# Changing a minibinder against a DinB family protein

The target is a DinB family protein from an Acidobacteriota bacterium.

Target sequence: MTAIEVASGLRQTLESARAPLLAITGQAADQRPSRDKWSRKEILGHLIDSAANNHQRFVRLQQEEVLVLPGYQQEEWVQTQNYAASEWRDLVELWLAYNRHLTHVIRHTDASAARHVWKGPGGDVDLQYIIEDYLRHLRHHLEQIFAASA

Starting binder sequence: QHDITIKAFLIRNIPDEDEDDEDEDEDDEDNVIYVIVFKIDLNGNVYFLPVTDLEHALEYLLKYVAKLIAAQ

Folding the sequences together gives this model.
């Protein structure tokens, strides 16, 4: 997929996700399926953390041919951010607003940067893969939010 | 030509407590509101549609999918 195609897909997914996310009550968003599984708030918080970390990669890989940048400890980030104590509506609005900006960044990505490489914890991946994977990962966790039952 | 995949998820909503709600001992299962969320994959584009009117959910789905196809 081109960066423009990914940006269009991200916009469509975001626009359609707002209503069903806000249809979930705050109390339903607080419920964990089990003590070792995330609540809907925590899953959405993970998507906010994913936005923050991939924002860095999207911008830096357009400025550098090779990027050395660590990954992050996903479960520890969700805990440190204390998403469980946040208001569901506030998390939804932050996630939507941030991803509207990331849609803009992706759409305007210079095609010459597509093969720039991030040297990450799981090996080398290029900007083209990172952009495509961002949308796939986002859609996966949205489905997880809607599939969750308490 | 269109490739369409549809999944449905049932969300069990426990209502948020209202400050004026005096019956905190009420059985939460009696107050549950269900929402169906349809995930629609149309030619690789992913949409989510919520429906609270469960008896007419398929009608809402079909109208929404028709709108998506027409917008292609």

All structures and binding outcomes described here were predicted from models of the complex, not measured.

## K39V and Y47D

The starting design was the first template, the best design so far and the basis for comparison. Its K39 formed a salt bridge with target E143, and its Y47 lay against target Q12 and S16. With K39V and Y47D, predicted affinity fell sharply, and the variant was dropped. It could not be placed reliably on the target. Losing both a charge pair and an aromatic surface may explain this.

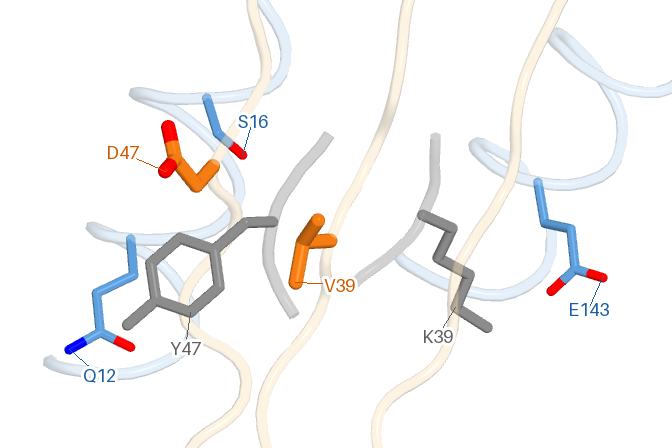
Y47D and K39V, overlaid on the template's pose near target Q12, S16 and E143, with old side chains gray, new ones orange and target residues blue. In every panel, a dashed line is a polar contact in that particular model; the text counts only contacts that most of the models share.

## R12E and I14A

Binder R12 only grazed target A28, while I14 touched target Q27 and Q31 and hydrogen-bonded to T25 through its backbone. R12E with I14A came out behind in the prediction and was not kept. E12 still grazed A28, but A14 retained only Q27, and binder D16 lost its hydrogen bonds to the target. The smaller side chain may have let this loop slip.

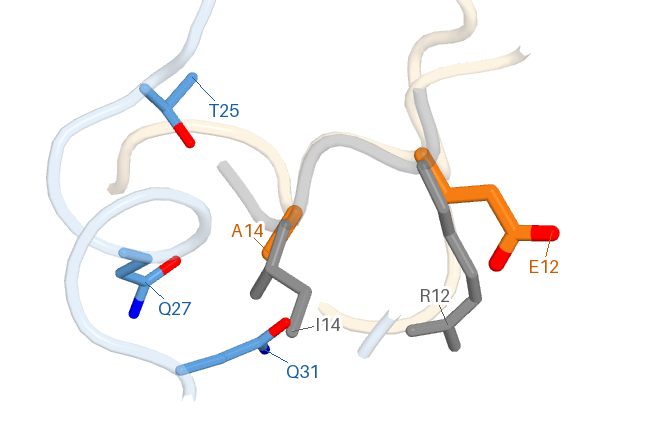
I14A and R12E, shown with target T25, Q27 and Q31.

## I14E and F48M

I14E replaced the same loop residue. F48M replaced a binder ring that sat against target A17, L142 and F146 while its backbone hydrogen-bonded to S16. Computed binding went down, so the template stayed. M48 preserved those contacts and added target T13, but E14 traded the isoleucine's contacts for a hydrogen bond to Q31. Binder D16 and V46 also lost bonds to target G26 and T13, respectively, suggesting a looser fit in both regions.

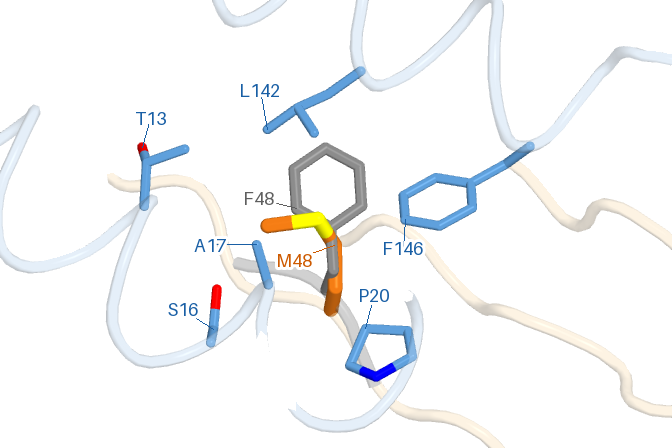
F48M among target T13, S16, A17, P20, L142 and F146.

## F9Y and N45G

Binder F9 rested on target E143, F146 and A147, and binder N45 touched target Q12. F9Y and N45G left predicted affinity about the same and were not adopted. Y9 kept the ring's contacts and added a hydrogen bond to E143, while G45 merely brushed target R139. Either both changes were tolerated or a gain offset a loss.

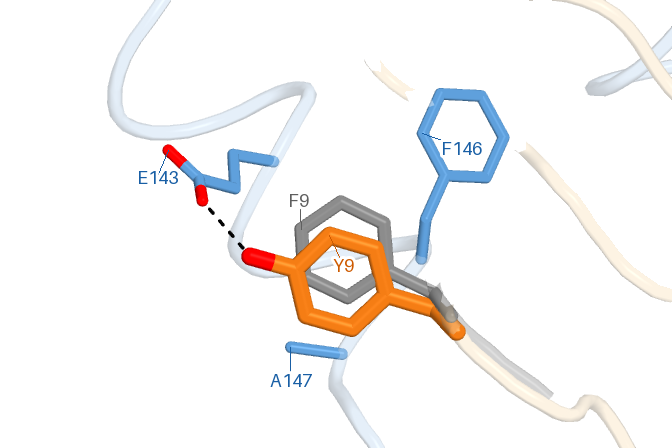
F9Y beside target E143, F146 and A147.

## G44A and P50S

The backbone of binder G44 hydrogen-bonded to target R139, and binder P50 contacted target A19 and P20. G44A with P50S made the modelled interaction much weaker, and both were discarded. No dependable binding arrangement emerged. Alanine may have strained a loop shape accessible to glycine, or polar serine may have suited the nonpolar patch poorly.

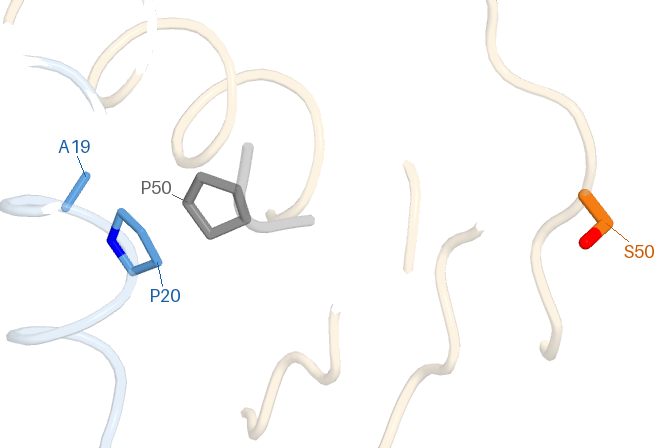
P50S, overlaid on the template's pose near target A19 and P20.

## F9R and N13I

F9R replaced the ring over target E143, F146 and A147. N13I replaced a binder asparagine that touched target I24 and T25 and hydrogen-bonded to the backbone of A23 and T25. The pair was expected to hurt greatly and was rejected. Its position on the target was uncertain. Arginine offers no aromatic ring and isoleucine no side-chain hydrogen bonds, so either could have been responsible.

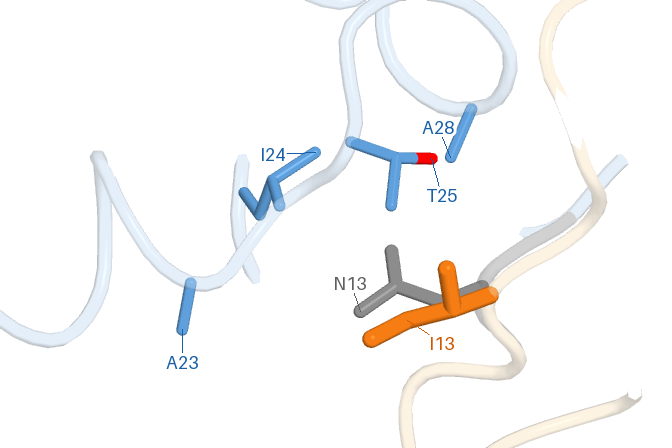
N13I, overlaid on the template's pose near target A23, I24, T25 and A28.

## N13W and N45D

N13W put a large ring where the binder's asparagine bonded to the target backbone, and N45D put a negative charge where the binder touched target Q12. Computed binding dropped steeply, leaving the template in place. The model found no convincing complex. Tryptophan probably could not reproduce the small amide's bonding geometry, although the new charge may also have contributed.

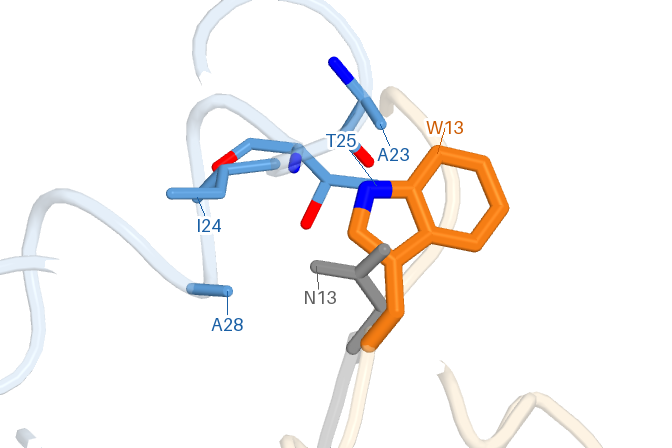
N13W, overlaid on the template's pose near target A23, I24, T25 and A28.

## F9L and I14H

F9L altered the binder's contact with target E143, F146 and A147, and I14H its contact with T25, Q27 and Q31. This variant came out far behind in the prediction and was set aside. L9 no longer reached A147. H14 kept the backbone bond to T25 but lost both glutamines. Reduced side-chain packing at both sites was a plausible cause.

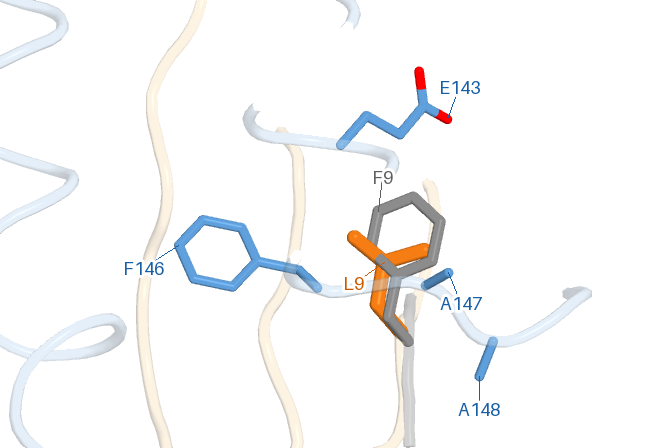
F9L beside target E143, F146, A147 and A148.

## V46N and F48Y

Binder V46 touched target R139 and made a backbone hydrogen bond to T13, while F48 lay against target A17, L142 and F146. With V46N and F48Y, the modelled interaction got weaker, and neither was retained. N46 still touched R139, but its backbone bond moved to target Q12. Y48 kept the ring's contacts and also reached target P20. The added polar groups may have been costly to bury.

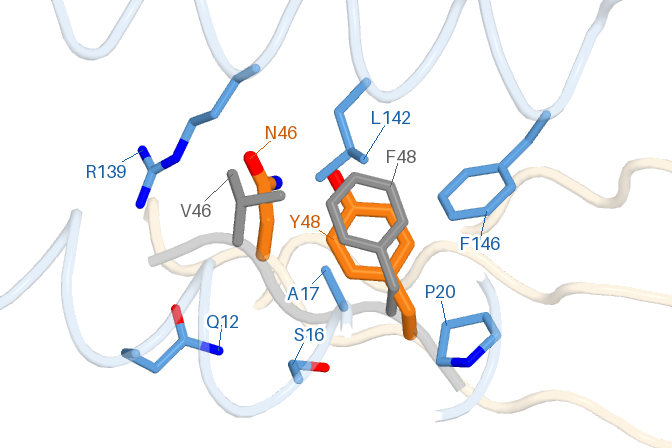
F48Y and V46N among target Q12, S16, A17, P20, R139, L142 and F146.

## D16S and V35I

Binder D16 hydrogen-bonded to the backbone of target G26 and Q27, and binder V35 just reached target A23. Computed binding held roughly level after D16S and V35I, so the template was unchanged. S16 made no lasting target contact, whereas I35 settled against A23. The aspartate's bonds may have been worth little, or the added packing may have compensated.

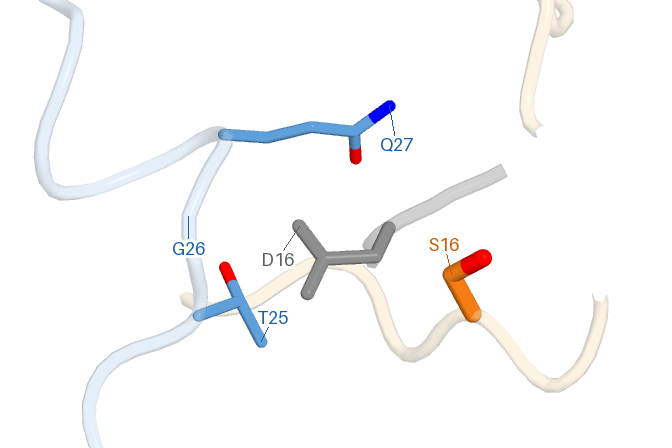
D16S near target T25, G26 and Q27.

## N45G and F48W

N45G removed the binder side chain touching target Q12, and F48W enlarged the ring against target A17, L142 and F146. Predicted affinity fell, and the pair was dropped. G45 only skimmed Q12, W48 extended to target E143, and binder V46 switched its backbone bond from target T13 to Q12. Because N45G had appeared in a neutral variant, crowding by tryptophan seemed the likelier cause, though it was not tested alone.

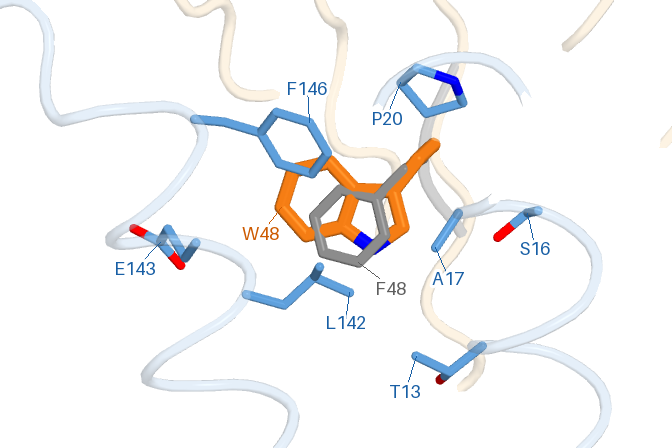
F48W among target T13, S16, A17, P20, L142, E143 and F146.

## E17D and P50F

E17D shortened a binder side chain at the fringe of target Q27, and P50F enlarged the one against target A19 and P20. Together they were expected to hurt badly, and the template remained. The model gave no trustworthy placement. Phenylalanine may have been too bulky for such a close approach to the target helix.

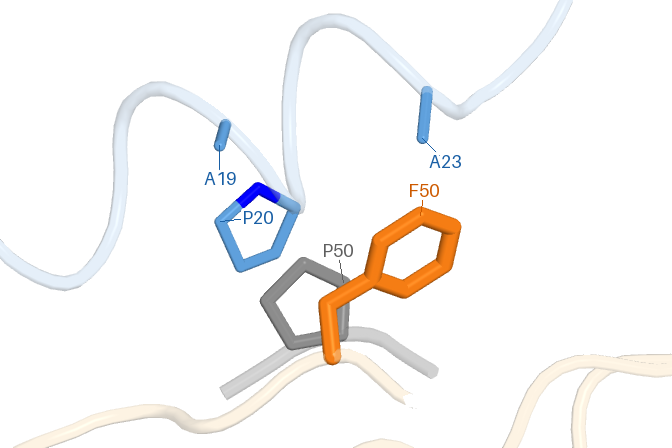
P50F near target A19, P20 and A23.

## N13Y and V37Y

N13Y replaced the binder amide bonded to target A23 and T25, while V37Y replaced a compact side chain against target P20 and F146. The modelled interaction became far weaker, and the variant was abandoned. How it would sit on the target was unresolved. Either large ring could have held the two surfaces apart.

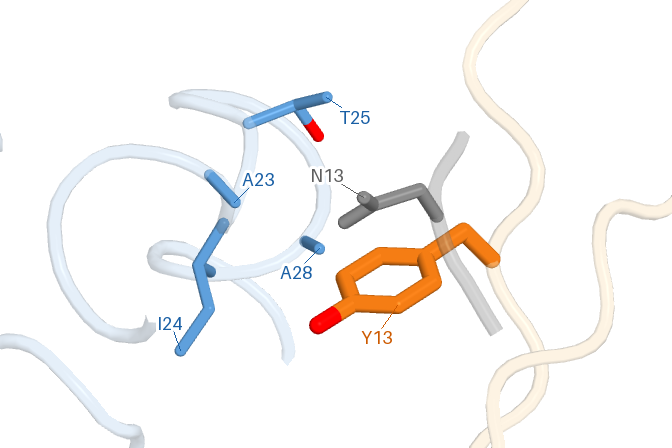
N13Y near target A23, I24, T25 and A28.

## I11V and F48L

Binder I11 contacted target I24 and F146, and F48 contacted A17, L142 and the same F146. Shrinking both through I11V and F48L sent computed binding far down, so neither was kept. V11 made only glancing contacts, L48 lost L142, and binder V46 lost its bond to target T13. The smaller residues probably left the nonpolar surface around F146 underfilled.

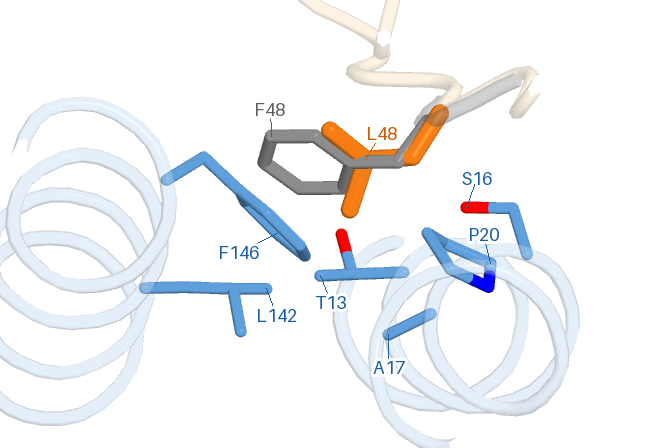
F48L among target T13, S16, A17, P20, L142 and F146.

## L49Y and A66E

L49Y lay in the binder's third strand and A66E in its helix, and neither original residue touched the target consistently. The variant came out ahead in the prediction and became the template. The new residues also stayed clear of the target, although binder F48 gained contact with target T13. The contacts did not readily explain the gain, which may have arisen within the binder's own fold.

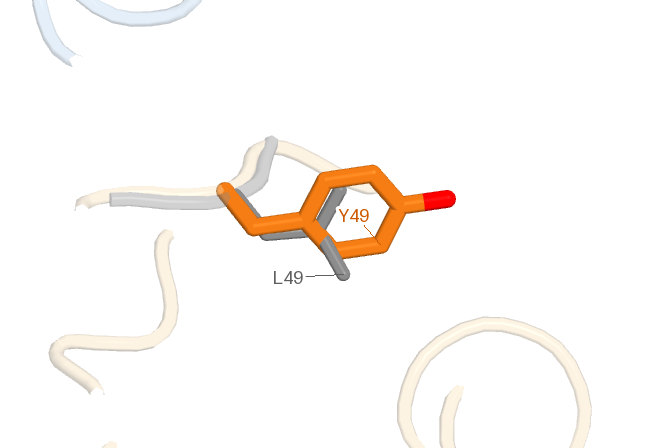
L49Y, with no target residue close enough to be drawn.

## N13H and K39Q

In the new template, binder N13 still hydrogen-bonded to target A23 and T25, and K39 still paired with target E143. N13H and K39Q lowered predicted affinity greatly and were rejected. H13 kept only the bond to A23, and Q39 replaced the salt bridge with a hydrogen bond and packing. Binder I14 and D16 also lost bonds to target T25 and Q27, respectively. A loosened loop and a missing charge pair may both have mattered.

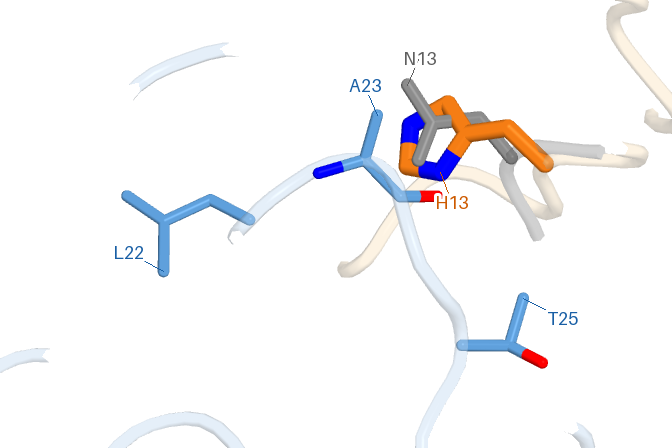
N13H near target L22, A23 and T25, with the old binder overlaid on the new pose.

## Y47F and P50A

Y47F removed the hydroxyl from the binder ring against target Q12 and S16, and P50A trimmed the residue against target A19 and P20. Predicted affinity rose, and this variant became the template. F47 kept both contacts, while A50 touched only P20. The contacts offered no clear explanation. Alanine may have relaxed the strand while staying small and nonpolar, unlike serine or phenylalanine, but the two changes were not separated.

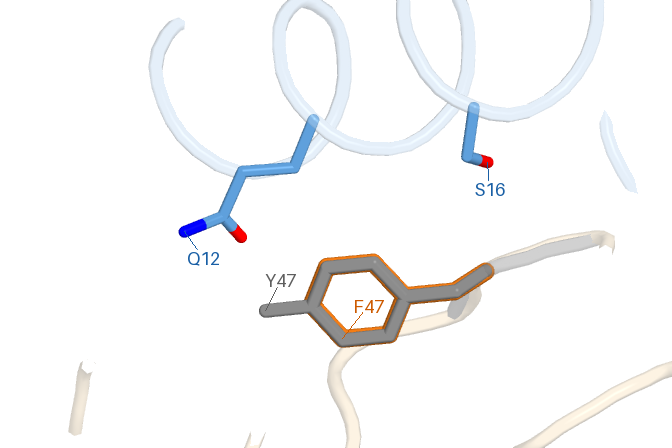
Y47F beside target Q12 and S16.

## I14V and V51T

Binder I14 touched target Q27 and made its backbone bond to T25, whereas binder V51 had no persistent target contact. With I14V and V51T, the modelled interaction got much weaker, and the template stood. The binder shifted: V14 kept Q27 but lost T25, T51 brushed target P20, and binder V35 took over target P20 and F146 from V37. Even these modest changes appeared to disturb the sheet's alignment.

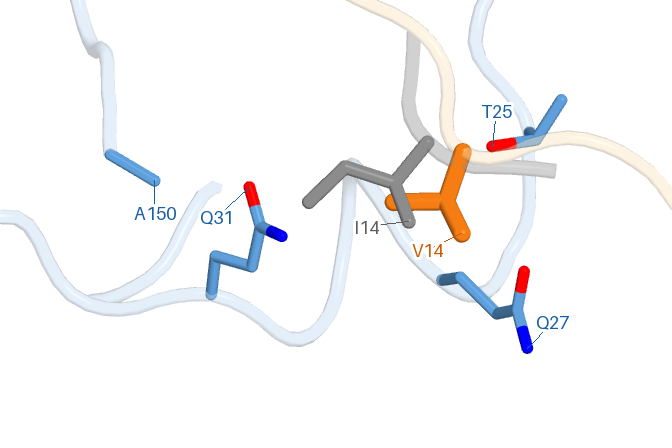
I14V near target T25, Q27, Q31 and A150.

## The resulting design

The best design carried Y47F, L49Y, P50A and A66E. It came out ahead of the start in the prediction, and its interface was modelled with confidence.

Final binder sequence: QHDITIKAFLIRNIPDEDEDDEDEDEDDEDNVIYVIVFKIDLNGNVFFYAVTDLEHALEYLLKYVEKLIAAQ

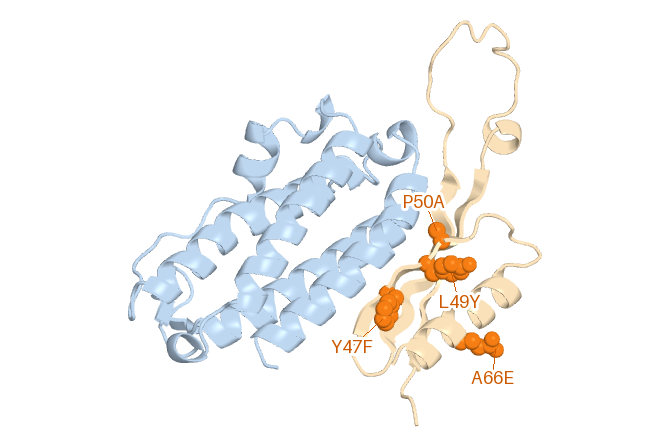
The whole final complex, with the target pale blue, the binder pale orange and side chains that differ from the start as orange spheres.

## What this target wants from a binder

Because every variant paired changes, preferences at single positions are inferences. The predictions favor a closely fitted nonpolar surface around target F146, supplied by binder F9, I11, V37 and F48. Tyrosine appeared tolerable at 9, but variants with smaller residues at 9 or 11, a large ring at 37, or any tested replacement at 48 fared worse.

Along the target loop around T25, the predictions favor binder N13, whose compact amide can bond to the backbone, and I14 beside it. Every variant replacing either lost computed binding, always heavily at 13. Binder D16 seemed less essential.

Binder K7 and K39 supplied positive partners for target E143, and variants lacking K39 fell far behind in the prediction. Binder G44, V46 and F48 provided backbone bonds to target R139, T13 and S16. Beside them, the predictions favor an aromatic ring at binder position 47 and a small nonpolar residue at 50, avoiding a negative charge at the former and bulk or polarity at the latter. They also favor binder Y49 and E66 together, although neither contacted the target steadily.